# A minibinder for a biotin carboxylation domain

The target, a biotin carboxylation domain-containing protein from an uncultured bacterium: MTQKRILIANRGEIALRIIRSAKEMDMYTIAVYSDADEDSLHTKRADESYYLGGSLPAESYRNLKKLVKAAEETNADLVHPGYGFLAENADFAKAIEKKGITWVGPKPETIKSMGDKIESRN

The starting minibinder, 63 residues long: PKRRAAKFIRLIFGFAENYEEISRTIIDYLDRGDYEAAREYLRKLLPSEGVDKIFEFLLEYYR

The site spanned a target helix carrying Arg17, Ile18, Ser21 and Met25, strands carrying Ile6 and His80, and the stretch from Thr102 to Met114. The binder approached it with helix 1, the end of helix 3, helix 4 and two loops. All structures here, and every gain, loss or lack of change, were computed rather than measured.

## Helix 1 and the loop after it

The first mutant combined F8E and L11E and was predicted to destabilize the complex severely. In helix 1, the binder's Phe8 had rested on the target's Met25 and Met27, while Leu11 lay among Ile6, Ser21, Ala22, Met27 and His80. No reliable pose emerged, probably because burying carboxylates on this largely nonpolar surface is costly.

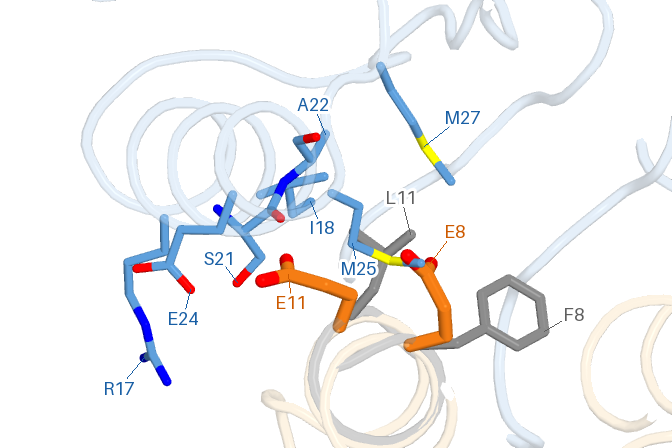
L11E and F8E laid onto the earlier pose near the target's Ser21, Met25 and Met27, with old side chains gray, new ones orange and target residues blue. These views use one predicted model apiece and draw its polar contacts as dashes; only those that persist from model to model count as bonds in the text.

L11Q, I12V and F15I together were also predicted to be strongly destabilizing. The binding mode became uncertain, so no new contacts could be assigned. A polar amide may have suited the Leu11 pocket poorly, but the binder also gave up Phe15, whose ring had covered the target's Ile14, Arg17, Ile18 and Tyr83.

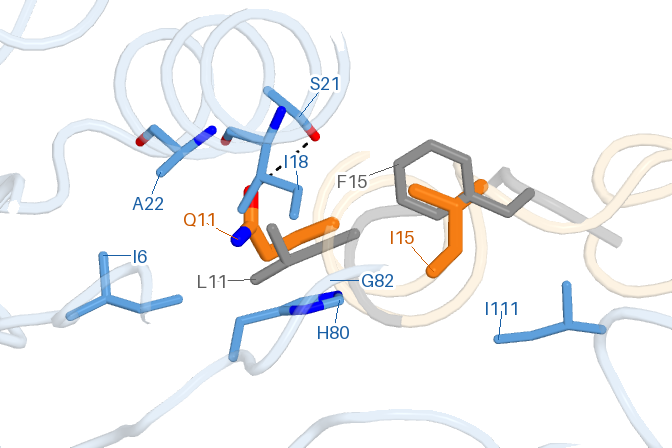
L11Q and F15I near the target's Ile6, Ile18, Ala22 and His80.

A mutant with F15G, K53S and Y61F was predicted to destabilize the complex. The binder's Gly15 formed a backbone hydrogen bond to the target's Tyr83 but had no side chain to replace the ring. In helix 4, Ser53 only grazed the target's Thr102, while Phe61 still met Met25. Reduced packing was a plausible cause.

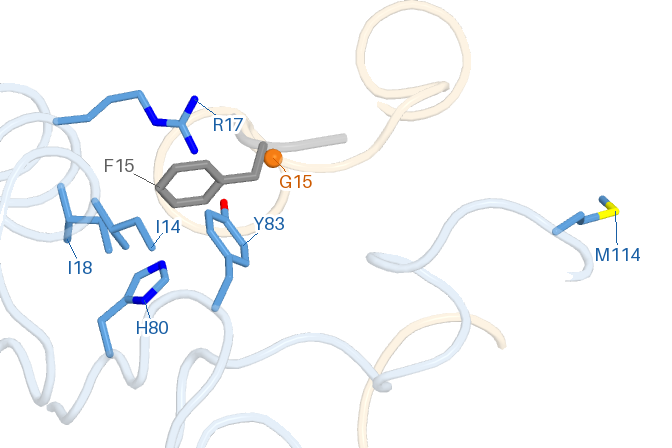
F15G beside the target's Ile14, Arg17, Ile18 and Tyr83.

E17V with K53Q left predicted stability essentially unchanged. The binder's Val17 kept contact with the target's Met114 but no longer reached Lys117, and Gln53 leaned on Thr102 as lysine had. Neither original charge appeared essential, and the starting design remained the current lead.

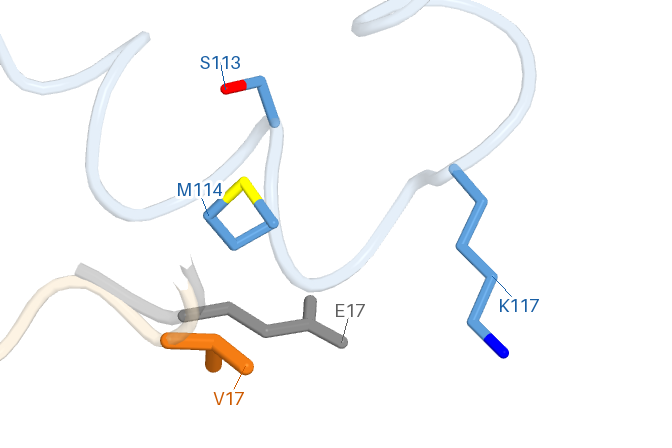
E17V near the target's Ser113, Met114 and Lys117.

## The helices and the Trp103–Lys107 stretch

R4M and G50A were together predicted to stabilize the complex. The binder's Met4 settled against the target's Met25, which arginine had only brushed. In helix 4, Ala50 placed a methyl group on the target's Trp103, whereas glycine had merely skimmed Glu97. Either nonpolar contact could have helped, as could alanine's preference for helices. This mutant became the current lead.

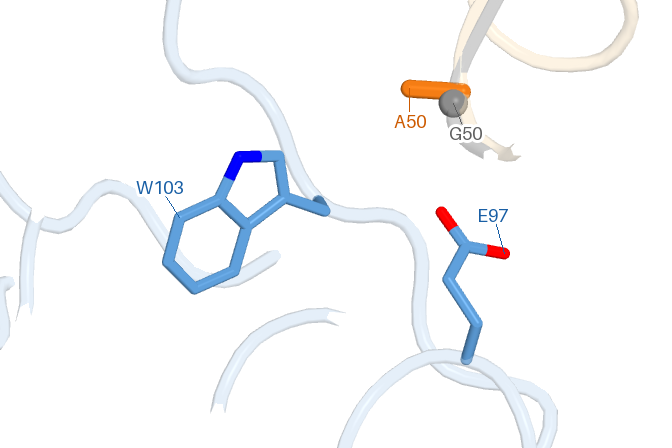
G50A beside the target's Glu97 and Trp103.

Pairing F15G with L45V was predicted to make the complex less stable. The binder's Gly15 scarcely reached the target's Tyr83 and Met114. At the end of helix 3, Val45 preserved the backbone pairing with the target's Lys107 but dropped the hydrogen bond to Thr110. Both losses may have contributed.

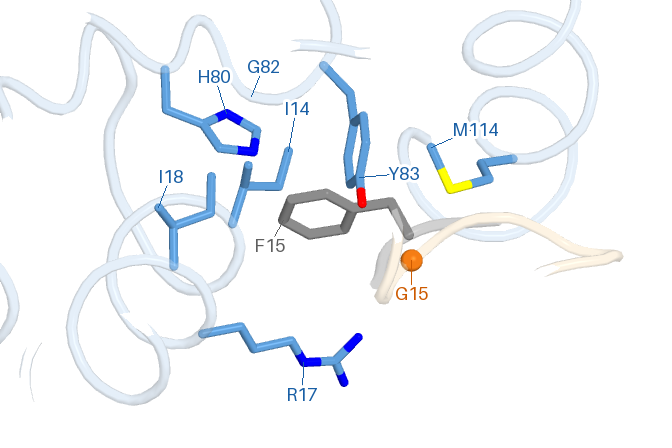
F15G with the target's Arg17, Ile18, Tyr83 and Met114.

With F15G, L45V and I54V together, the complex was predicted to be about as stable as with the current lead. Comparison with the preceding mutant suggested that I54V offset the other edits. The contacts did not explain this, since the binder's Val54 lay only loosely against the target's Thr102, Trp103 and Val104, where isoleucine had packed on Val104. None of these edits was adopted here.

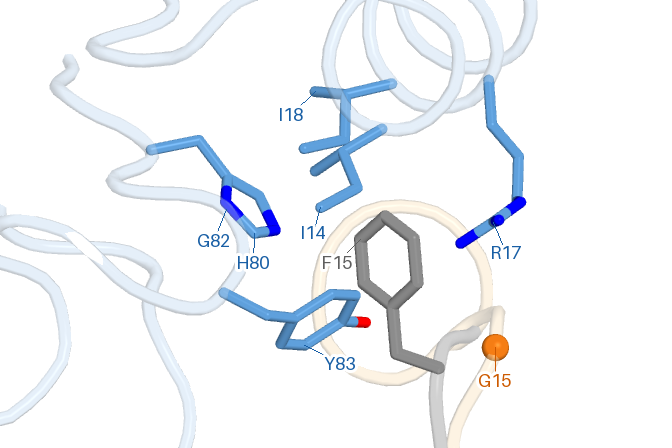
F15G near the target's Ile14, Ile18, Gly82 and Tyr83.

For L11I, E49D and A50M, the prediction was a large destabilization. The binder's Ile11 kept its backbone hydrogen bond to the target's His80 but stopped packing against that residue and Ile6, suggesting that shape mattered as well as hydrophobicity. In helix 4, the shorter Asp49 let go of the target's Glu97, while Met50 spread over Glu97 and Trp103. Its bulk may have cost the binder's Lys53 its contact with Thr102.

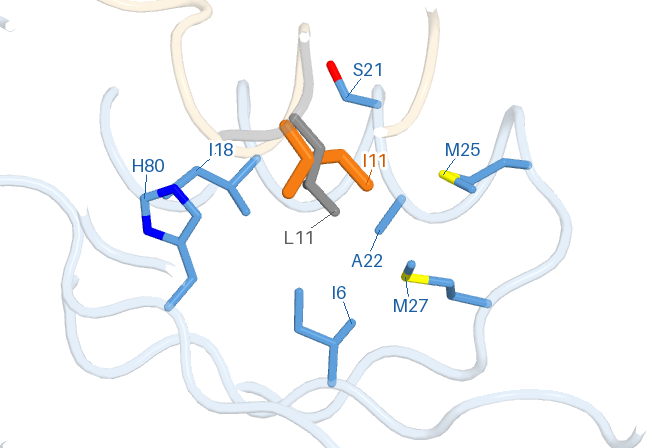
L11I among the target's Ile6, Ser21, Ala22, Met25 and His80.

M4L plus R43H had no appreciable predicted effect on stability and was not kept. The binder's Leu4 drew back from the target's Met25, while His43 in helix 3 gained a backbone hydrogen bond to the target's Lys107. These changes may have cancelled, or both may have mattered little.

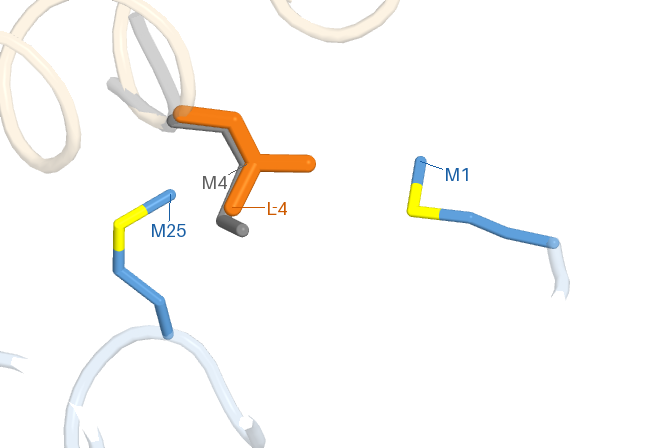
M4L near the target's Met1 and Met25.

The I12K and L46F mutant was predicted to destabilize the complex greatly. The binder's Ile12 had sat on the target's Val104, and Leu46 had lightly touched Gly105, Pro106 and Lys107. No dependable pose was obtained. A charge facing valine, or a ring crowding the loop, could have been responsible.

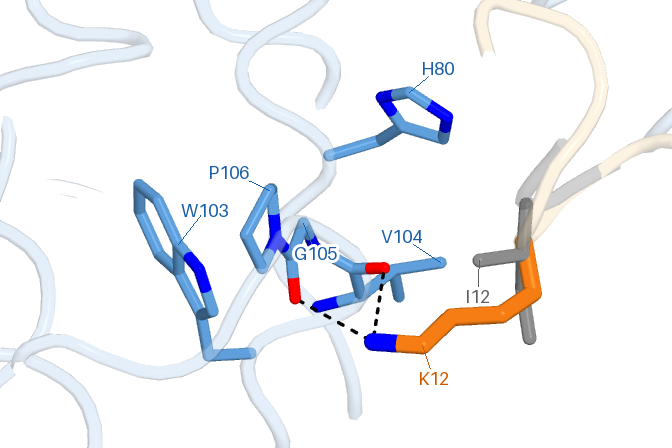
I12K near the target's His80, Val104 and Pro106.

Shortening helix 4 side chains with K53S and F57L was predicted to stabilize the complex. The binder's Ser53 replaced a salt bridge to the target's Glu97 with a hydrogen bond and still met Thr102. Leu57 only brushed the target's Lys4 and Leu78, where phenylalanine had packed. Elsewhere, the binder's Phe8 moved from Met27 onto Val104, and Pro47 gained Pro106, so smaller side chains may have let the binder seat better. Both edits entered the current lead.

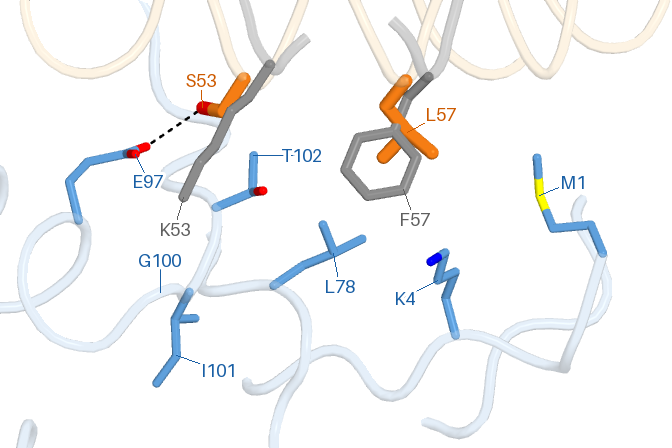
F57L and K53S near the target's Lys4, Leu78, Glu97 and Thr102.

## The two loops and their flanking helices

F15Q with Y61V was predicted to destabilize the complex sharply. The binder's Gln15 hydrogen-bonded to the target's Tyr83 and lay against it, but left Ile14, Arg17 and Ile18. Val61 was too short to maintain tyrosine's packing on the target's Met1 and Met25. The new polar contacts apparently could not repay the removal of both rings.

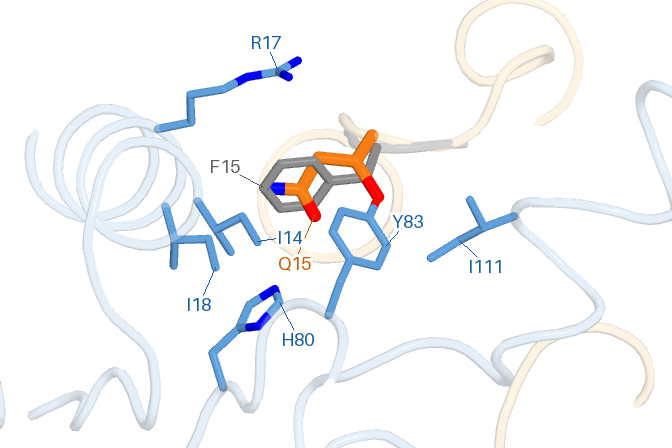
F15Q beside the target's Ile14, Arg17, Ile18 and Tyr83.

Combining K7R, E17K and L45V gave a predicted stabilization. The binder's Arg7 stayed on the target's Met25 and added a hydrogen bond to the backbone of Glu24, a good use of a guanidinium group. Val45 retained its backbone bonds to the target's Lys107 and Thr110 and now packed on Thr110, while Lys17 made no lasting contact. Positions 7 and 45 were thus the likelier contributors, though valine had not gained this packing in earlier mutants. All three edits passed into the current lead.

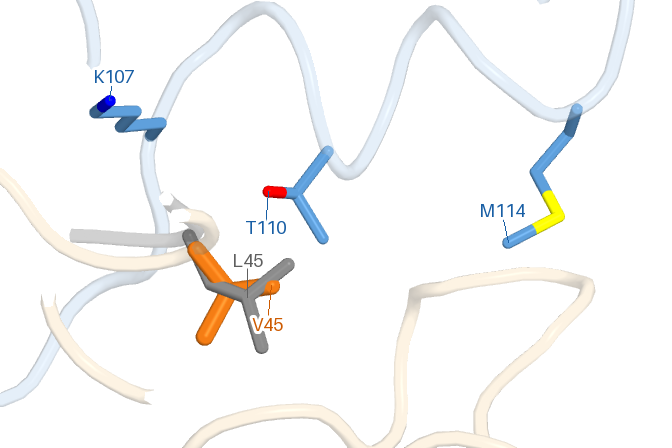
L45V near the target's Lys107, Thr110 and Met114.

A large predicted destabilization followed A16P and K44R. The binder's Pro16 reached the target's Met114, while Arg44 lost lysine's faint contact with Lys107 and Thr110. Nearby, the binder's Gly14 lost its backbone hydrogen bond to the target's Arg17, and Phe13 left Thr110. Proline restricts backbone geometry and may have bent the loop out of register.

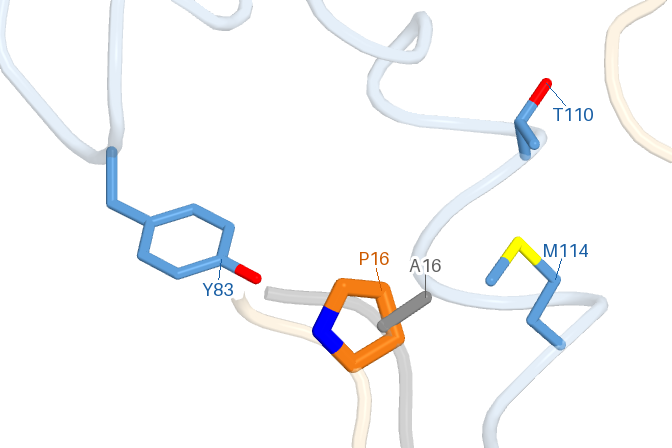
A16P near the target's Tyr83, Thr110 and Met114.

The mutant carrying L46F, P47Q and E60Q was predicted to destabilize the complex substantially. The binder's Phe46 covered the target's Val104, Gly105 and Pro106, but Phe8 and Ile12 both came off Val104, as though displaced. Gln47 engaged the target's Lys107 while abandoning proline's contacts with Trp103 and Pro106, and Gln60 loosened from Met1. More packing at one position seemed to cost packing at its neighbours.

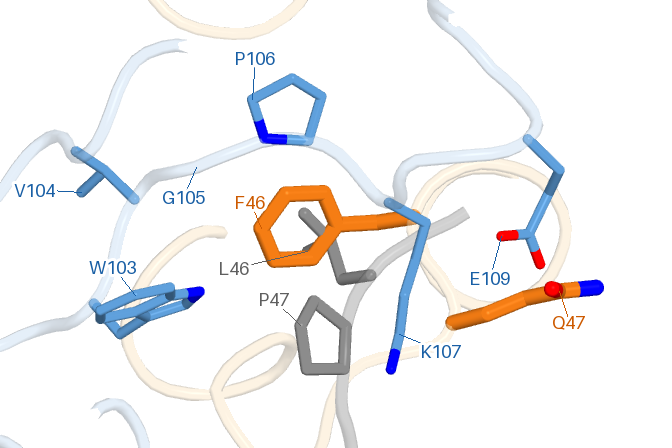
L46F and P47Q along the target's Trp103 to Lys107.

A16P together with P47Y was predicted to be heavily destabilizing. The binder's Tyr47 reached the target's Ala90, Ala93 and Pro108 and formed a backbone hydrogen bond with Gly105, yet left Trp103 and Pro106. Pro16 again met the target's Met114, while the binder's Phe15 lost Tyr83. The binder's Glu49 also approached the like-charged Glu97 of the target. Either edit could have disturbed the fit.

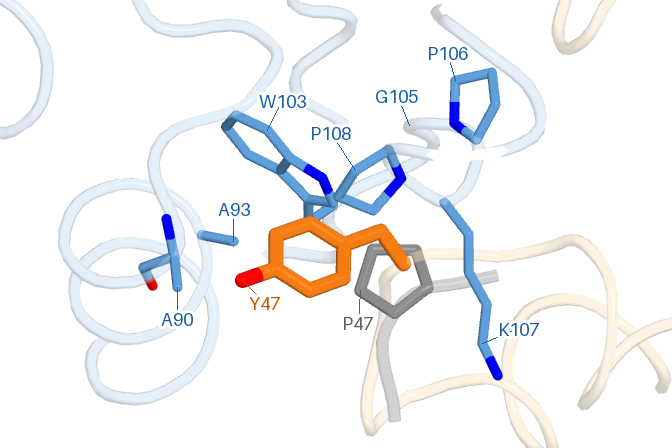
P47Y near the target's Ala90, Ala93, Trp103 and Pro108.

With F15T and P47Q, the complex was predicted to become far less stable. The pose shifted, leaving the binder's Thr15 without a steady partner and moving Gln47 onto the target's Thr110. The bond from the binder's Gly14 to the target's Arg17 disappeared too. The original loop residues had probably helped hold the binder in position.

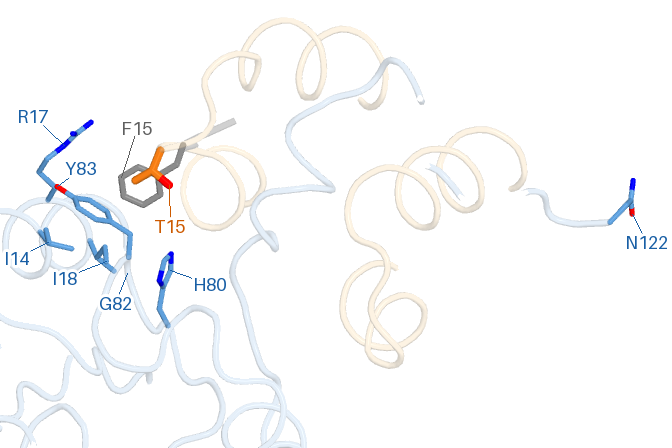
F15T near the target's Ile14, Arg17, Ile18 and Tyr83.

F13M, K17M and P47G were jointly predicted to cause a major destabilization. The binder's Met13 kept the target's Pro106 but lost Thr110, and Met17 only skimmed Met114. Gly47 gave up nearly all of proline's contacts, and the backbone bonds from the binder's Arg43 to Lys107 and Val45 to Thr110 vanished. A more flexible loop may have loosened this edge.

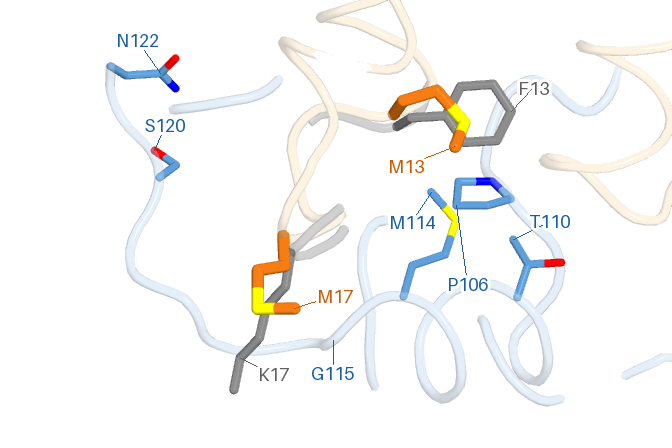
K17M and F13M near the target's Pro106, Thr110 and Met114.

The combination of R7N, F8W and F15N was predicted to destabilize the complex greatly. The binder's Asn7 lost the bond to the target's Glu24, and Asn15 only grazed Gly82 and Tyr83. Trp8 added contact with the target's Met27, but the binder's Leu11 lost Ile6 and Met25. The larger ring may have pushed Leu11 outward, compounding the losses at positions 7 and 15.

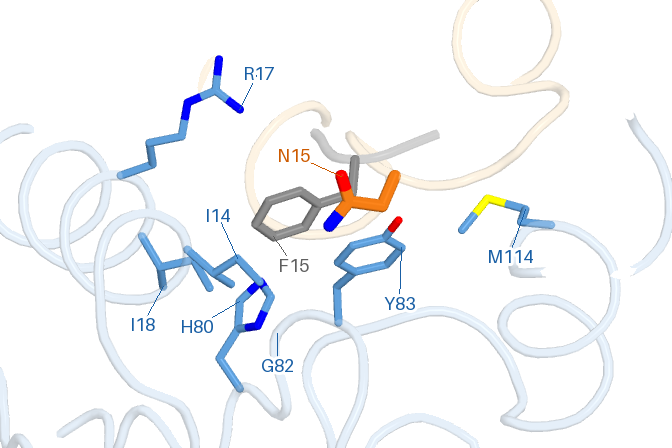
F15N near the target's Arg17, Ile18, Gly82 and Tyr83.

## The whole interface

The best design carried R4M, K7R, E17K, L45V, G50A, K53S and F57L. It had a confidently modelled interface and was predicted to form a far more stable complex than the starting binder.

Its sequence: PKRMAARFIRLIFGFAKNYEEISRTIIDYLDRGDYEAAREYLRKVLPSEAVDSIFELLLEYYR

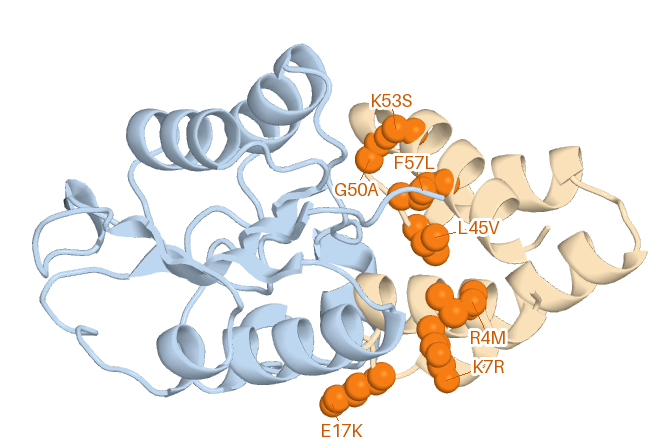
The final complex, with the target pale blue, the binder pale orange and side chains that differ from the start shown as orange spheres.

Because edits came in groups, preferences at single positions remained inferences. The predictions favored a nonpolar face on binder helix 1: Leu11 in the pocket between the target's Ile6, Ala22 and His80, Phe8 and Ile12 on Val104, and Phe13 on Pro106 and Thr110. They also favored the binder's Phe15 over the target's Ile14, Arg17, Ile18 and Tyr83, although one glycine mutant broke even, and Pro47 against Trp103 and Pro106.

Around that core, the predictions favored the binder's Met4 and an aromatic residue at 61 on the target's Met25, Arg7 reaching the Glu24 backbone, and Val45 on Thr110. Helix 4 did well with modest side chains at 50, 53 and 57. The features to avoid were charged or polar residues in the helix 1 core, β-branching at 11, small or polar replacements for Phe15, proline at 16, phenylalanine at 46 and the loss of Pro47.